Editing an antibody against coiled-coil domain-containing protein 94

The target is coiled-coil domain-containing protein 94 from flowering plants (Mesangiospermae), possibly just one domain of it.

Target sequence: MVRIMLPMSIRCNTCENCMCRGTKFNARKQEIPGETYMGIQIFRFYFKCNRCAAELTMRSDPQTADYIVGPEATRLNAEDEAAHEMIQPLQNLAL

The site includes a loop running from G34 to I40, with Y37 and M38 in its middle, and a second loop, P62 to T64, flanked by strands. The binder is an antibody Fv.

Starting sequences: VH: QVQLVQSGAEVRKPGASVTVSCKTSGYTFTRFMIVWVRQAPGQGLEWMGVIFVGRNKTYFAQKFKGRVTLTRDTSTSTVFMELSSLRSDDTAIYYCARLYNERRAPDPDAQTDFWGQGTLVTVSS VL: DIVMTQSPLSLPVTPGEAASISCRSSQSLLQSNGNNLLDWYLQKPGQSPQLLIYLASNRATGVPHRFSGSGSGTEFTLKISRVEAEDVGVYYCMQTSEVPTFGQGTKVEIK

Co-folded model of the target and the binder:
């Protein structure tokens, strides 16, 4: 288990809860077997929606220097994030 | 249109350091990585390292760890490669490149690479 | 490091003939997602490298259809169906599964 901070805002596809960039989770970090890029290990993270506890996934993407949210949630774009982030900003990405 | 323009040729003595710049334009600088490849005279291509510009993370081939530093300046959209403790066998043309990104495949610019013009670095006593 | 072995190293061709270049890797480049992390480059005399084929078989933007790539695992082939004078230069395969490495290069020239 590792402590992570969301690198982007997402909406849970099960309960539609929005989780802002910087929200902290306890996640299981897994090396994706048989996938590397330029010798860089690609990881998948398993964590739970903080409202409904549905399992969510995210994987690293070295080609874009970013992360890809799994099908259990929807990444919010800058315009959508602005609408959902009327609440507050969170800490910068760590880990 | 995506473009990578490198700084001019350099001459150095053994033991010195050199910095090559790679100025980018025509795309969102922080969303792509930049790789560095060199080619000694009459030889093939040799991969040196990569900088993930947005996260400011770098990875290097083992041969170059400890001698190569990659940095970037987001205000000028420029990447810098510094090679220290130069030896005569570091004489080469140094290239920066933005590689294809299959994940953005609908974009034609993501289905190809963009390479700088190359920078000759000569190390002689 | 993954060793990439190209053959032939020199390939004299007559314009209009087909050409074939092979690339063998010391370990499989096939990923669990089905991709083969093998790219082909052409470096024309005095120029920077240019991407021809990515992920073993995809033509890069603007590359003529006479170029095709095939293979999987440890064995890969670049084919040029009808060589033109502008196709001269050195061809490299490169793997990106591990720390990237290039093949030795295949010099294609008009005989």
């Amino acid at each position: 288990m590792v402590r992570i901070m969301l690198p982007m805002s997402i909406r849970c596809n099960t309960c539609e809860n929005c989780m802002c960039r910087g929200t902290k989770f306890n996640a299981r970090k897994q090396e994706i077997p048989g996938e590397t890029y330029m010798g860089i290990q690609i990881f998948r993270f398993y964590f739970k929606c903080n409202r409904c506890a549905a399992e969510l996934t995210m994987r690293s993407d070295p080609q874009t220097a970013d992360y890809i949210v799994g099908p259990e949630a929807t990444r919010l774009n800058a315009e959508d994030e602005a609408a959902h982030e009327m609440i507050q900003p969170l800490q910068n990405l760590a880990l | 249109q995506v473009q990578l323009v490198q700084s001019g040729a350099e001459v150095r003595k053994p033991g010195a350091s050199v910095t090559v710049s790679c100025k980018t334009s025509g795309y969102t600088f922080t969303r792509f990585m930049i790789v560095w490849v060199r080619q000694a005279p009459g030889q093939g291509l040799e991969w040196m390292g990569v900088i993930f510009v947005g996260r400011n993370k770098t990875y290097f081939a083992q041969k170059f760890k400890g001698r190569v530093t990659l940095t970037r300046d987001t205000s000028t959209s420029t990447v810098f490669m510094e090679l220290s403790s130069l030896r005569s066998d570091d004489t080469a043309i140094y290239y920066c490149a933005r590689l294809y990104n299959e994940r953005r495949a609908p974009d034609p610019d993501a289905q190809t690479d963009f390479w700088g013009q190359g920078t000759l670095v000569t190390v002689s006593s | 490091d993954i060793v990439m072995t190209q053959s032939p190293l020199s390939l004299p061709v007559t314009p209009g003939e087909a050409a074939s270049i092979s690339c063998r890797s010391s370990q499989s480049l096939l990923q669990s997602n089905g991709n083969n992390l093998l790219d082909w480059y052409l470096q024309k005399p005095g120029q920077s490298p240019q991407l021809l084929i990515y992920l073993a078989s995809n033509r890069a933007t603007g590359v003529p259809h006479r170029f095709s790539g095939s293979g999987s695992g440890t064995e890969f082939t670049l084919k040029i169906s009808r060589v033109e004078a502008e196709d001269v230069g050195v061809y490299y395969c490169m793997q990106t599964s591990e720390v990237p490495t290039f093949g030795q290069g295949t010099k294609v020239e008009i005989k």

Antibody residues are always labelled heavy or light, and the rest belong to the target. Numbering runs sequentially along each chain. All structures and outcomes here are computed by a model, not measured. Each round edits the working design, the best so far, and is compared with it.

Round 1 tries heavy M33→P / heavy R103→T / light V99→P. Heavy M33 rests against Y37, M38 and Q63, heavy R103 pairs with D61 and touches I68, and light V99 grazes M38 and G39. Predicted binding is weaker, and the edits are dropped. The model cannot place this variant reliably. Lost methionine packing or proline's backbone constraints could be responsible.

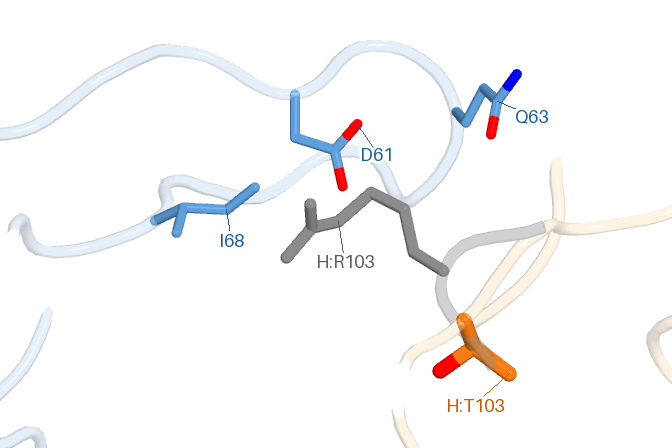
Heavy R103→T overlaid on the earlier pose near D61, Q63 and I68, with the old side chain gray, the new one orange and target residues blue. Only one of the repeated predictions is pictured each time, with dashes for its possible hydrogen bonds; the discussion ignores those that don't recur across predictions.

Round 2 tries light S32→E / light N33→L / light L37→F. Light S32 hydrogen-bonds to the backbone of P33 and G34, light N33 lies against E35, and light L37 skims T36 and Y37. The result is weaker predicted binding, so the start stands. No dependable pose emerges, though a glutamate beside the acidic E35 is one plausible problem.

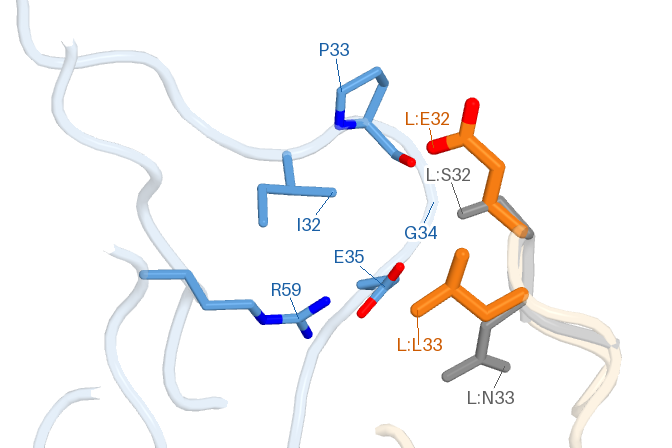
Light S32→E / light N33→L overlaid on the earlier pose near P33, G34, E35 and R59.

Round 3 brings heavy E102→P / light S97→F / light P100→F. Heavy E102 brushes Q63, light S97 makes backbone hydrogen bonds to T36 and G39, and light P100 sits against M38. Predicted binding is much weaker, and nothing is kept. The placement is again uncertain. Two added aromatic rings may crowd the M38 loop.

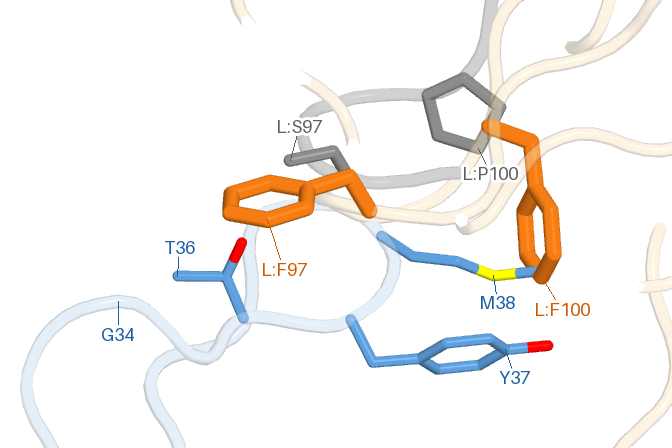
Light S97→F / light P100→F overlaid on the earlier pose near T36, Y37 and M38.

Round 4 pairs heavy R55→K / light S97→R. Heavy R55 touches A65, while light S97 holds T36 and G39 through its backbone. Predicted binding is about the same, so the start remains. The lysine still meets A65, and the arginine keeps both bonds and reaches G34, while light S32 loses its bonds to P33 and G34. These changes may offset each other.

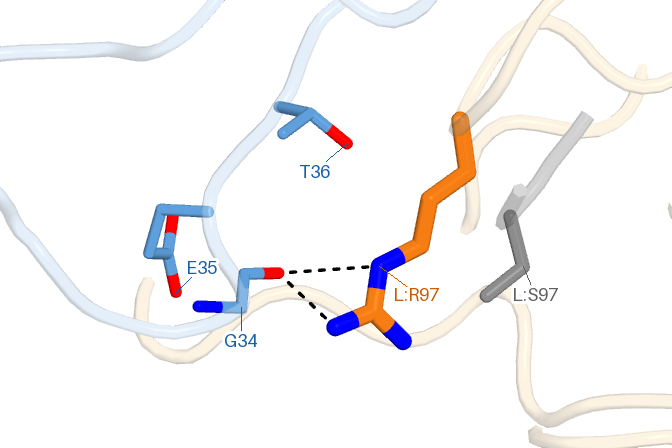
Light S97→R beside G34, E35 and T36.

Round 5 tries heavy F52→H / heavy R103→S. The phenylalanine covers I40 and P62, and the arginine forms the salt bridge with D61. Predicted binding hardly moves, and neither edit is adopted. The histidine gives up I40 but contacts P62, A65 and L95, with a hydrogen bond to the A65 backbone. The serine hydrogen-bonds to D61, so that salt bridge seems replaceable in this setting.

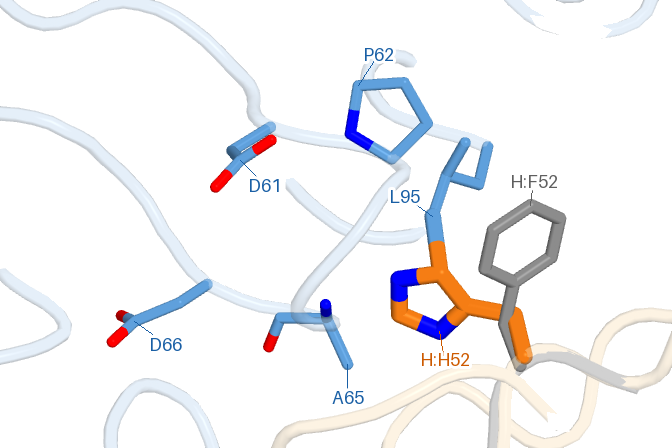
Heavy F52→H near P62, A65 and L95, with the old binder overlaid on the new pose.

Round 6 makes heavy R104→H / light E98→L. Heavy R104 only skims T64, and light E98 bonds to G39 backbone to backbone. Predicted binding stays level, leaving the start in place. The histidine finds no lasting contact, and the leucine merely grazes M38 and G39. Neither original side chain appears to contribute much.

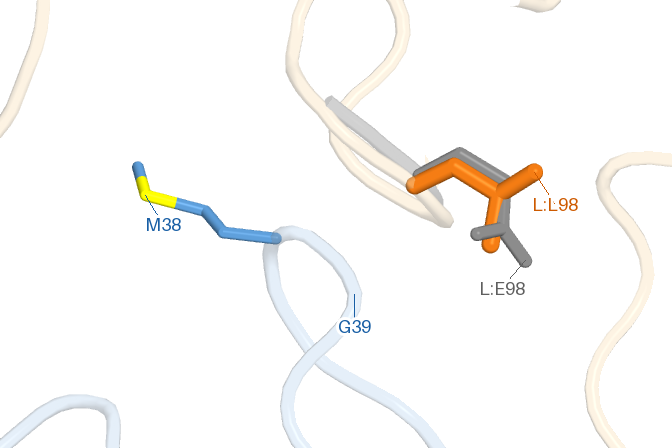
Light E98→L near M38 and G39, with the old binder overlaid on the new pose.

Round 7 tries heavy R104→A / light S97→A, replacing the arginine near T64 and the serine bonded to T36 and G39. There is no real change in predicted binding, and the edits are set aside. Heavy A104 makes no stable contact, while light A97 loses the G39 bond but keeps T36. That bond uses the antibody's backbone, which probably explains why the hydroxyl is dispensable.

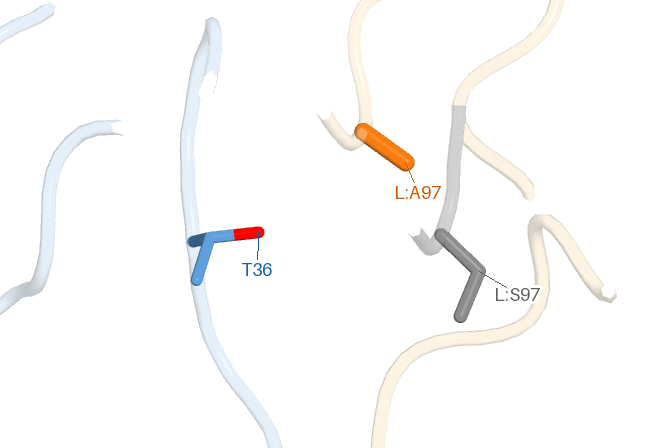
Light S97→A beside T36.

Round 8 turns to light Q31→N / light S32→R. The glutamine lies against E35 and bonds to the T36 backbone, and the serine bonds to P33 and G34. Predicted binding weakens, so the start is retained. The asparagine loses contact, the arginine only brushes P33, and light N33 leaves E35. Likely the shorter amide cannot reach and the arginine is too bulky for this close approach.

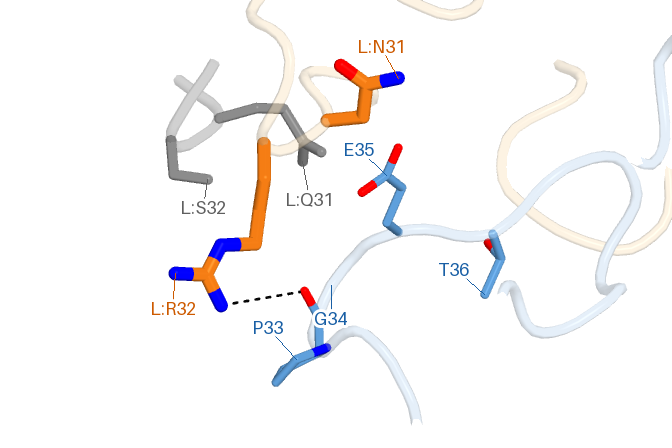
Light Q31→N / light S32→R along P33, G34, E35 and T36.

Round 9 combines heavy F52→Y / light N33→L. Heavy F52 packs against I40 and P62, and light N33 against E35. Predicted binding is stronger, and this becomes the working design. The tyrosine keeps both contacts, adds A65 and hydrogen-bonds to the P62 backbone, while the leucine settles against R59. A ring that also offers a hydroxyl plausibly suits this partly greasy patch, but either edit could supply the gain. The leucine's presence here suggests it was not, alone, the trouble in round 2.

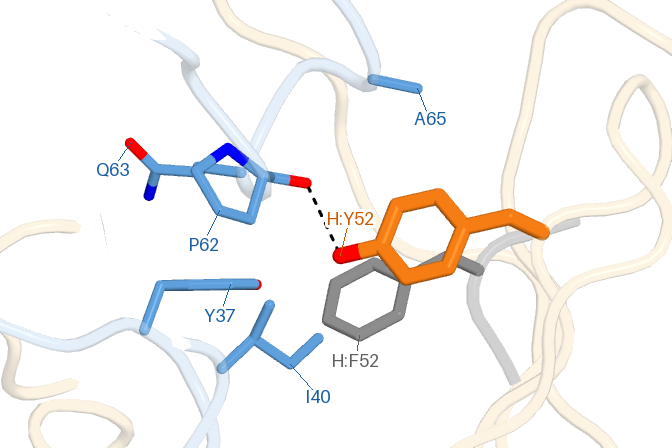
Heavy F52→Y among I40, P62 and A65.

Round 10 tries heavy K57→N / light S97→A / light E98→Y. In the working design heavy K57 touches L95, and light S97 and light E98 make backbone bonds to T36 and G39 respectively. Predicted binding strengthens, and all three edits carry forward. The asparagine has no lasting contact, the alanine keeps T36, the tyrosine lightly touches the M38 loop, and heavy R55 gains Q88. These contacts do not clearly explain the improvement.

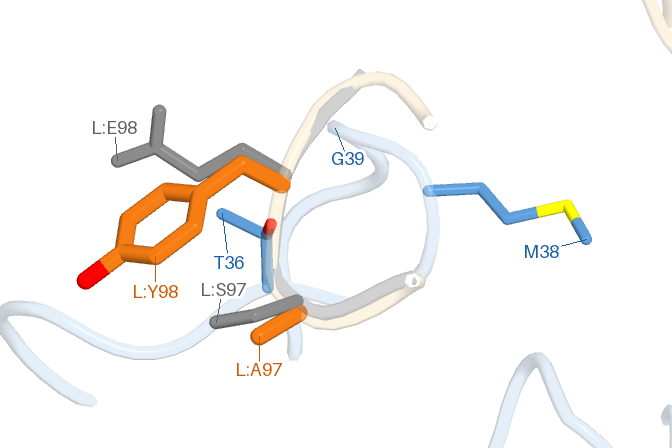
Light S97→A / light E98→Y near T36, M38 and G39.

Round 11 makes heavy Y100→R / heavy E102→D. Heavy Y100 bonds to Q63 through its backbone, and heavy E102 just brushes that residue. Stronger predicted binding makes this the new working design. The arginine preserves its backbone bond, while the aspartate adds another to Q63 and packs against it. Heavy L99 replaces heavy V35 against M38. The shorter acid may let the loop sit closer, though the edits are not tested separately.

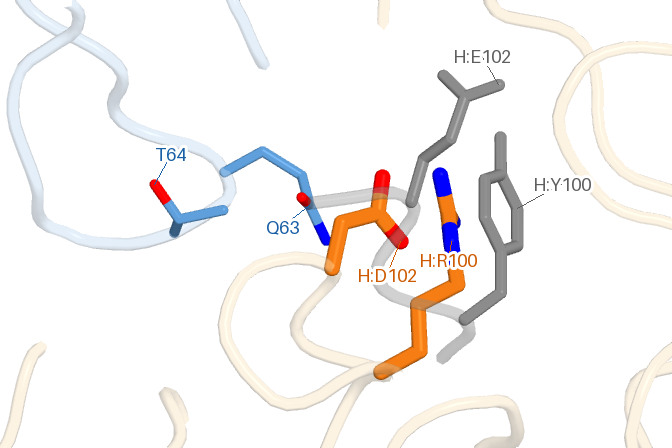
Heavy Y100→R / heavy E102→D beside Q63 and T64.

Round 12 tries heavy V50→F / light T96→L. Heavy V50 has no stable contact, while light T96 lies against Y37 and M38 and bonds to the M38 backbone. Predicted binding is weaker, and the pair is discarded. The phenylalanine reaches M38, and the leucine keeps Y37 and the bond but stops packing against M38. The pose shifts, and heavy Y52 loses I40. Extra bulk around M38 may displace the antibody.

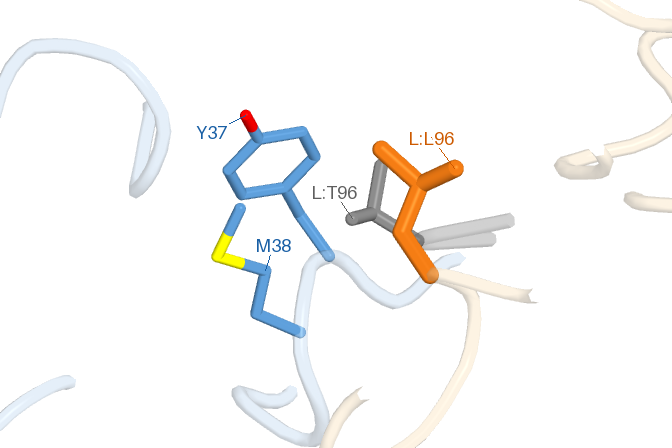
Light T96→L beside Y37 and M38.

Round 13 pairs heavy R55→N / light S32→N. Heavy R55 rests on Q88, and light S32 now hydrogen-bonds to E35 and R59. Predicted binding falls sharply, so neither is kept. Heavy N55 only skims E85 to I87, probably for lack of reach. Light N32 contacts P33 and E35 but misses R59, suggesting that an amide cannot reproduce the serine's link between the two charged residues.

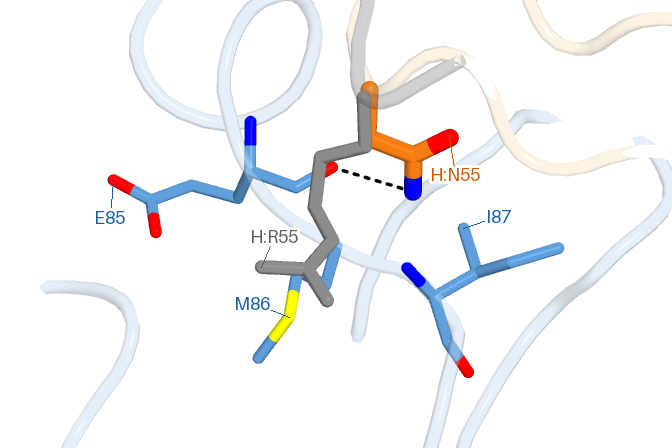
Heavy R55→N near E85, M86 and I87, with the old binder overlaid on the new pose.

Round 14 tries heavy N101→Y / light S32→N. Heavy N101 sits against T64, and light S32 links E35 and R59. Predicted binding is far weaker, and the working design stands. The tyrosine touches Q63 and T64, but the pose moves and heavy D102 stops packing against Q63. Light N32 bonds to G34 and E35, while it and light L33 both lose R59. The larger residues seem to disturb their neighbours.

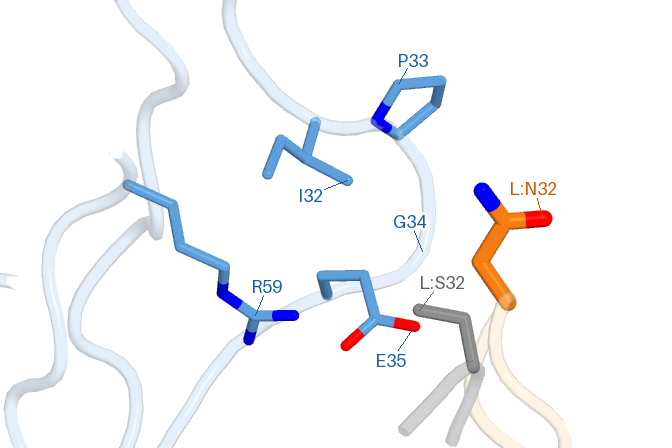
Light S32→N near G34, E35 and R59.

Round 15 makes heavy Y52→K / heavy D102→E. The tyrosine engages I40, P62 and A65, and the aspartate holds Q63. Predicted binding comes out weaker, and the edits are dropped. The lysine scarcely reaches I40, and the glutamate only grazes Q63 and T64. A flexible charged chain is probably a poor substitute for a ring here, and the longer acid again makes little contact.

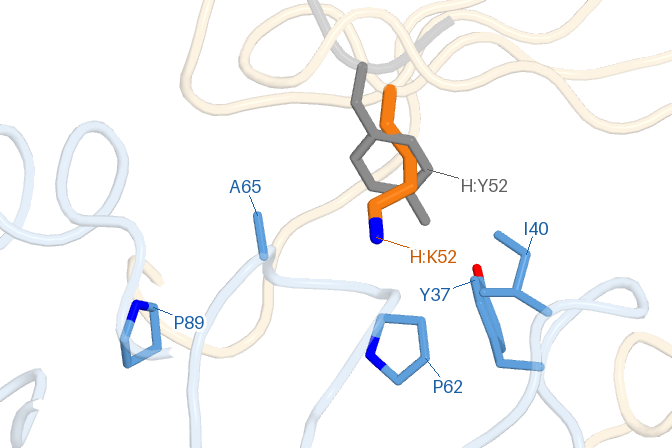
Heavy Y52→K near I40, P62 and A65.

Round 16 tries heavy T28→I / light S32→N / light V99→L. Heavy T28 has no lasting contact, light S32 bonds to E35 and R59, and light V99 skims M38 and G39. A large drop in predicted binding leaves the working design unchanged. Heavy I28 and light L99 behave like their predecessors, but light N32 merely brushes P33 and E35, and light L33 loses R59. Shared by three large losses, light S32→N is the likeliest cause, although it is never tested alone.

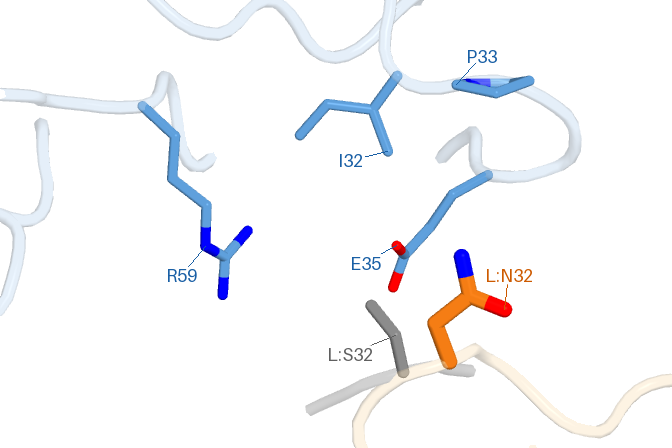
Light S32→N near P33, E35 and R59.

Round 17 combines heavy R55→N / heavy N101→Y / light T96→L. The old residues touch Q88, T64 and the Y37–M38 pair respectively. Predicted binding is much weaker, and none is adopted. The asparagine only grazes Q88 and P89, while the other two keep their contacts. However, heavy R100 and heavy D102 lose their bonds to Q63, and heavy R104 approaches the like-charged R75. The tyrosine may be unsettling its loop.

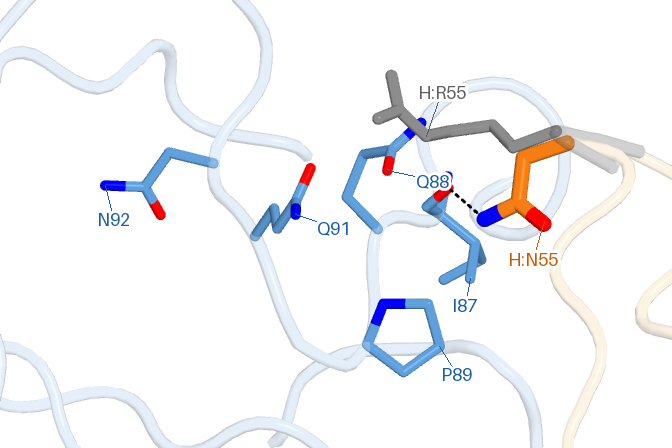
Heavy R55→N near Q88 and P89.

Round 18 tries heavy R103→S / light T96→L / light Y98→E. Heavy R103 now forms a salt bridge with D66, touches T64 and bonds to the A78 backbone, despite lying near R75. Light T96 holds Y37 and M38, and light Y98 bonds to the G39 backbone. Predicted binding weakens greatly, and the edits are discarded. The serine only skims T64, the leucine loses Y37, and the glutamate keeps G39. The same serine was tolerated in round 5, so either the arginine matters more in its new surroundings or the accompanying edits account for the difference.

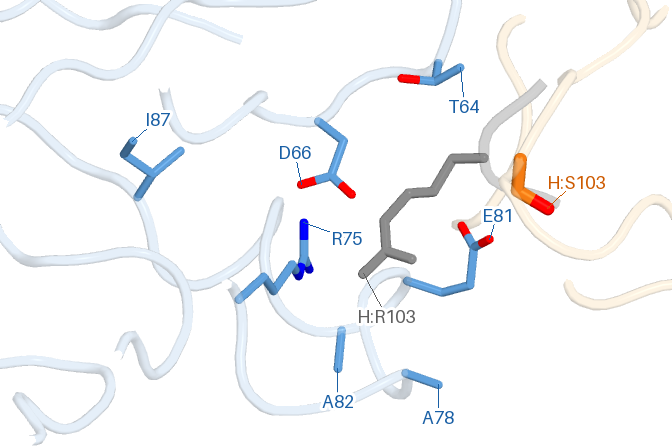
Heavy R103→S near T64, D66, R75 and A78.

The best design is the one from round 11, carrying heavy F52→Y / heavy K57→N / heavy Y100→R / heavy E102→D / light N33→L / light S97→A / light E98→Y. Its predicted binding is far stronger than the start's, with moderate confidence in the modelled interface.

Final sequences: VH: QVQLVQSGAEVRKPGASVTVSCKTSGYTFTRFMIVWVRQAPGQGLEWMGVIYVGRNNTYFAQKFKGRVTLTRDTSTSTVFMELSSLRSDDTAIYYCARLRNDRRAPDPDAQTDFWGQGTLVTVSS VL: DIVMTQSPLSLPVTPGEAASISCRSSQSLLQSLGNNLLDWYLQKPGQSPQLLIYLASNRATGVPHRFSGSGSGTEFTLKISRVEAEDVGVYYCMQTAYVPTFGQGTKVEIK

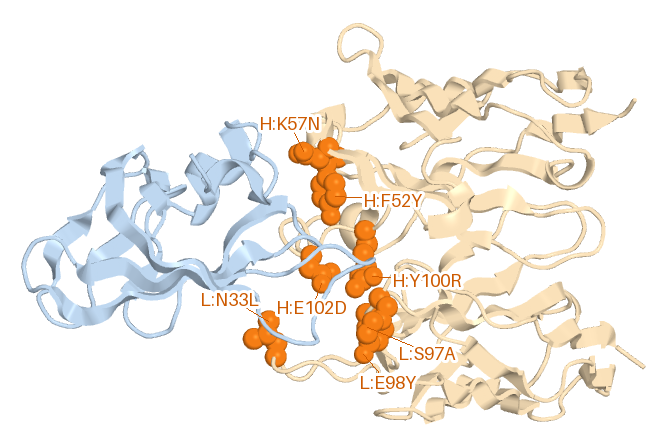
The whole final complex, with the target pale blue, the binder pale orange and side chains that differ from the start as orange spheres.

The predictions favor a binder that follows the target's G34–I40 loop closely. Light Q31 and light positions 96 to 98 hydrogen-bond along it, largely through backbone atoms. Heavy W47, heavy L99 and light P100 give M38 hydrophobic company, while heavy M33 and light T96 meet Y37. Light 32 does best as a small serine linking E35 and R59, with light L33 against R59 beside it.

Across I40, P62 and A65, the predictions favor a ring at heavy 52, preferably tyrosine, with heavy Y59 also covering I40. Q63 takes backbone bonds from heavy R100 and the short heavy D102, and T64 sits against a compact heavy N101. Long basic side chains suit heavy 55, which reaches Q88, and heavy 103, which reaches D66.

The changes to avoid are larger residues at light 32, leucine at light 96, tyrosine at heavy 101, lysine at heavy 52, asparagine at heavy 55, and added aromatic bulk around M38. Each accompanies weaker predicted binding, though always alongside other edits, so the warnings that recur across rounds deserve the most weight.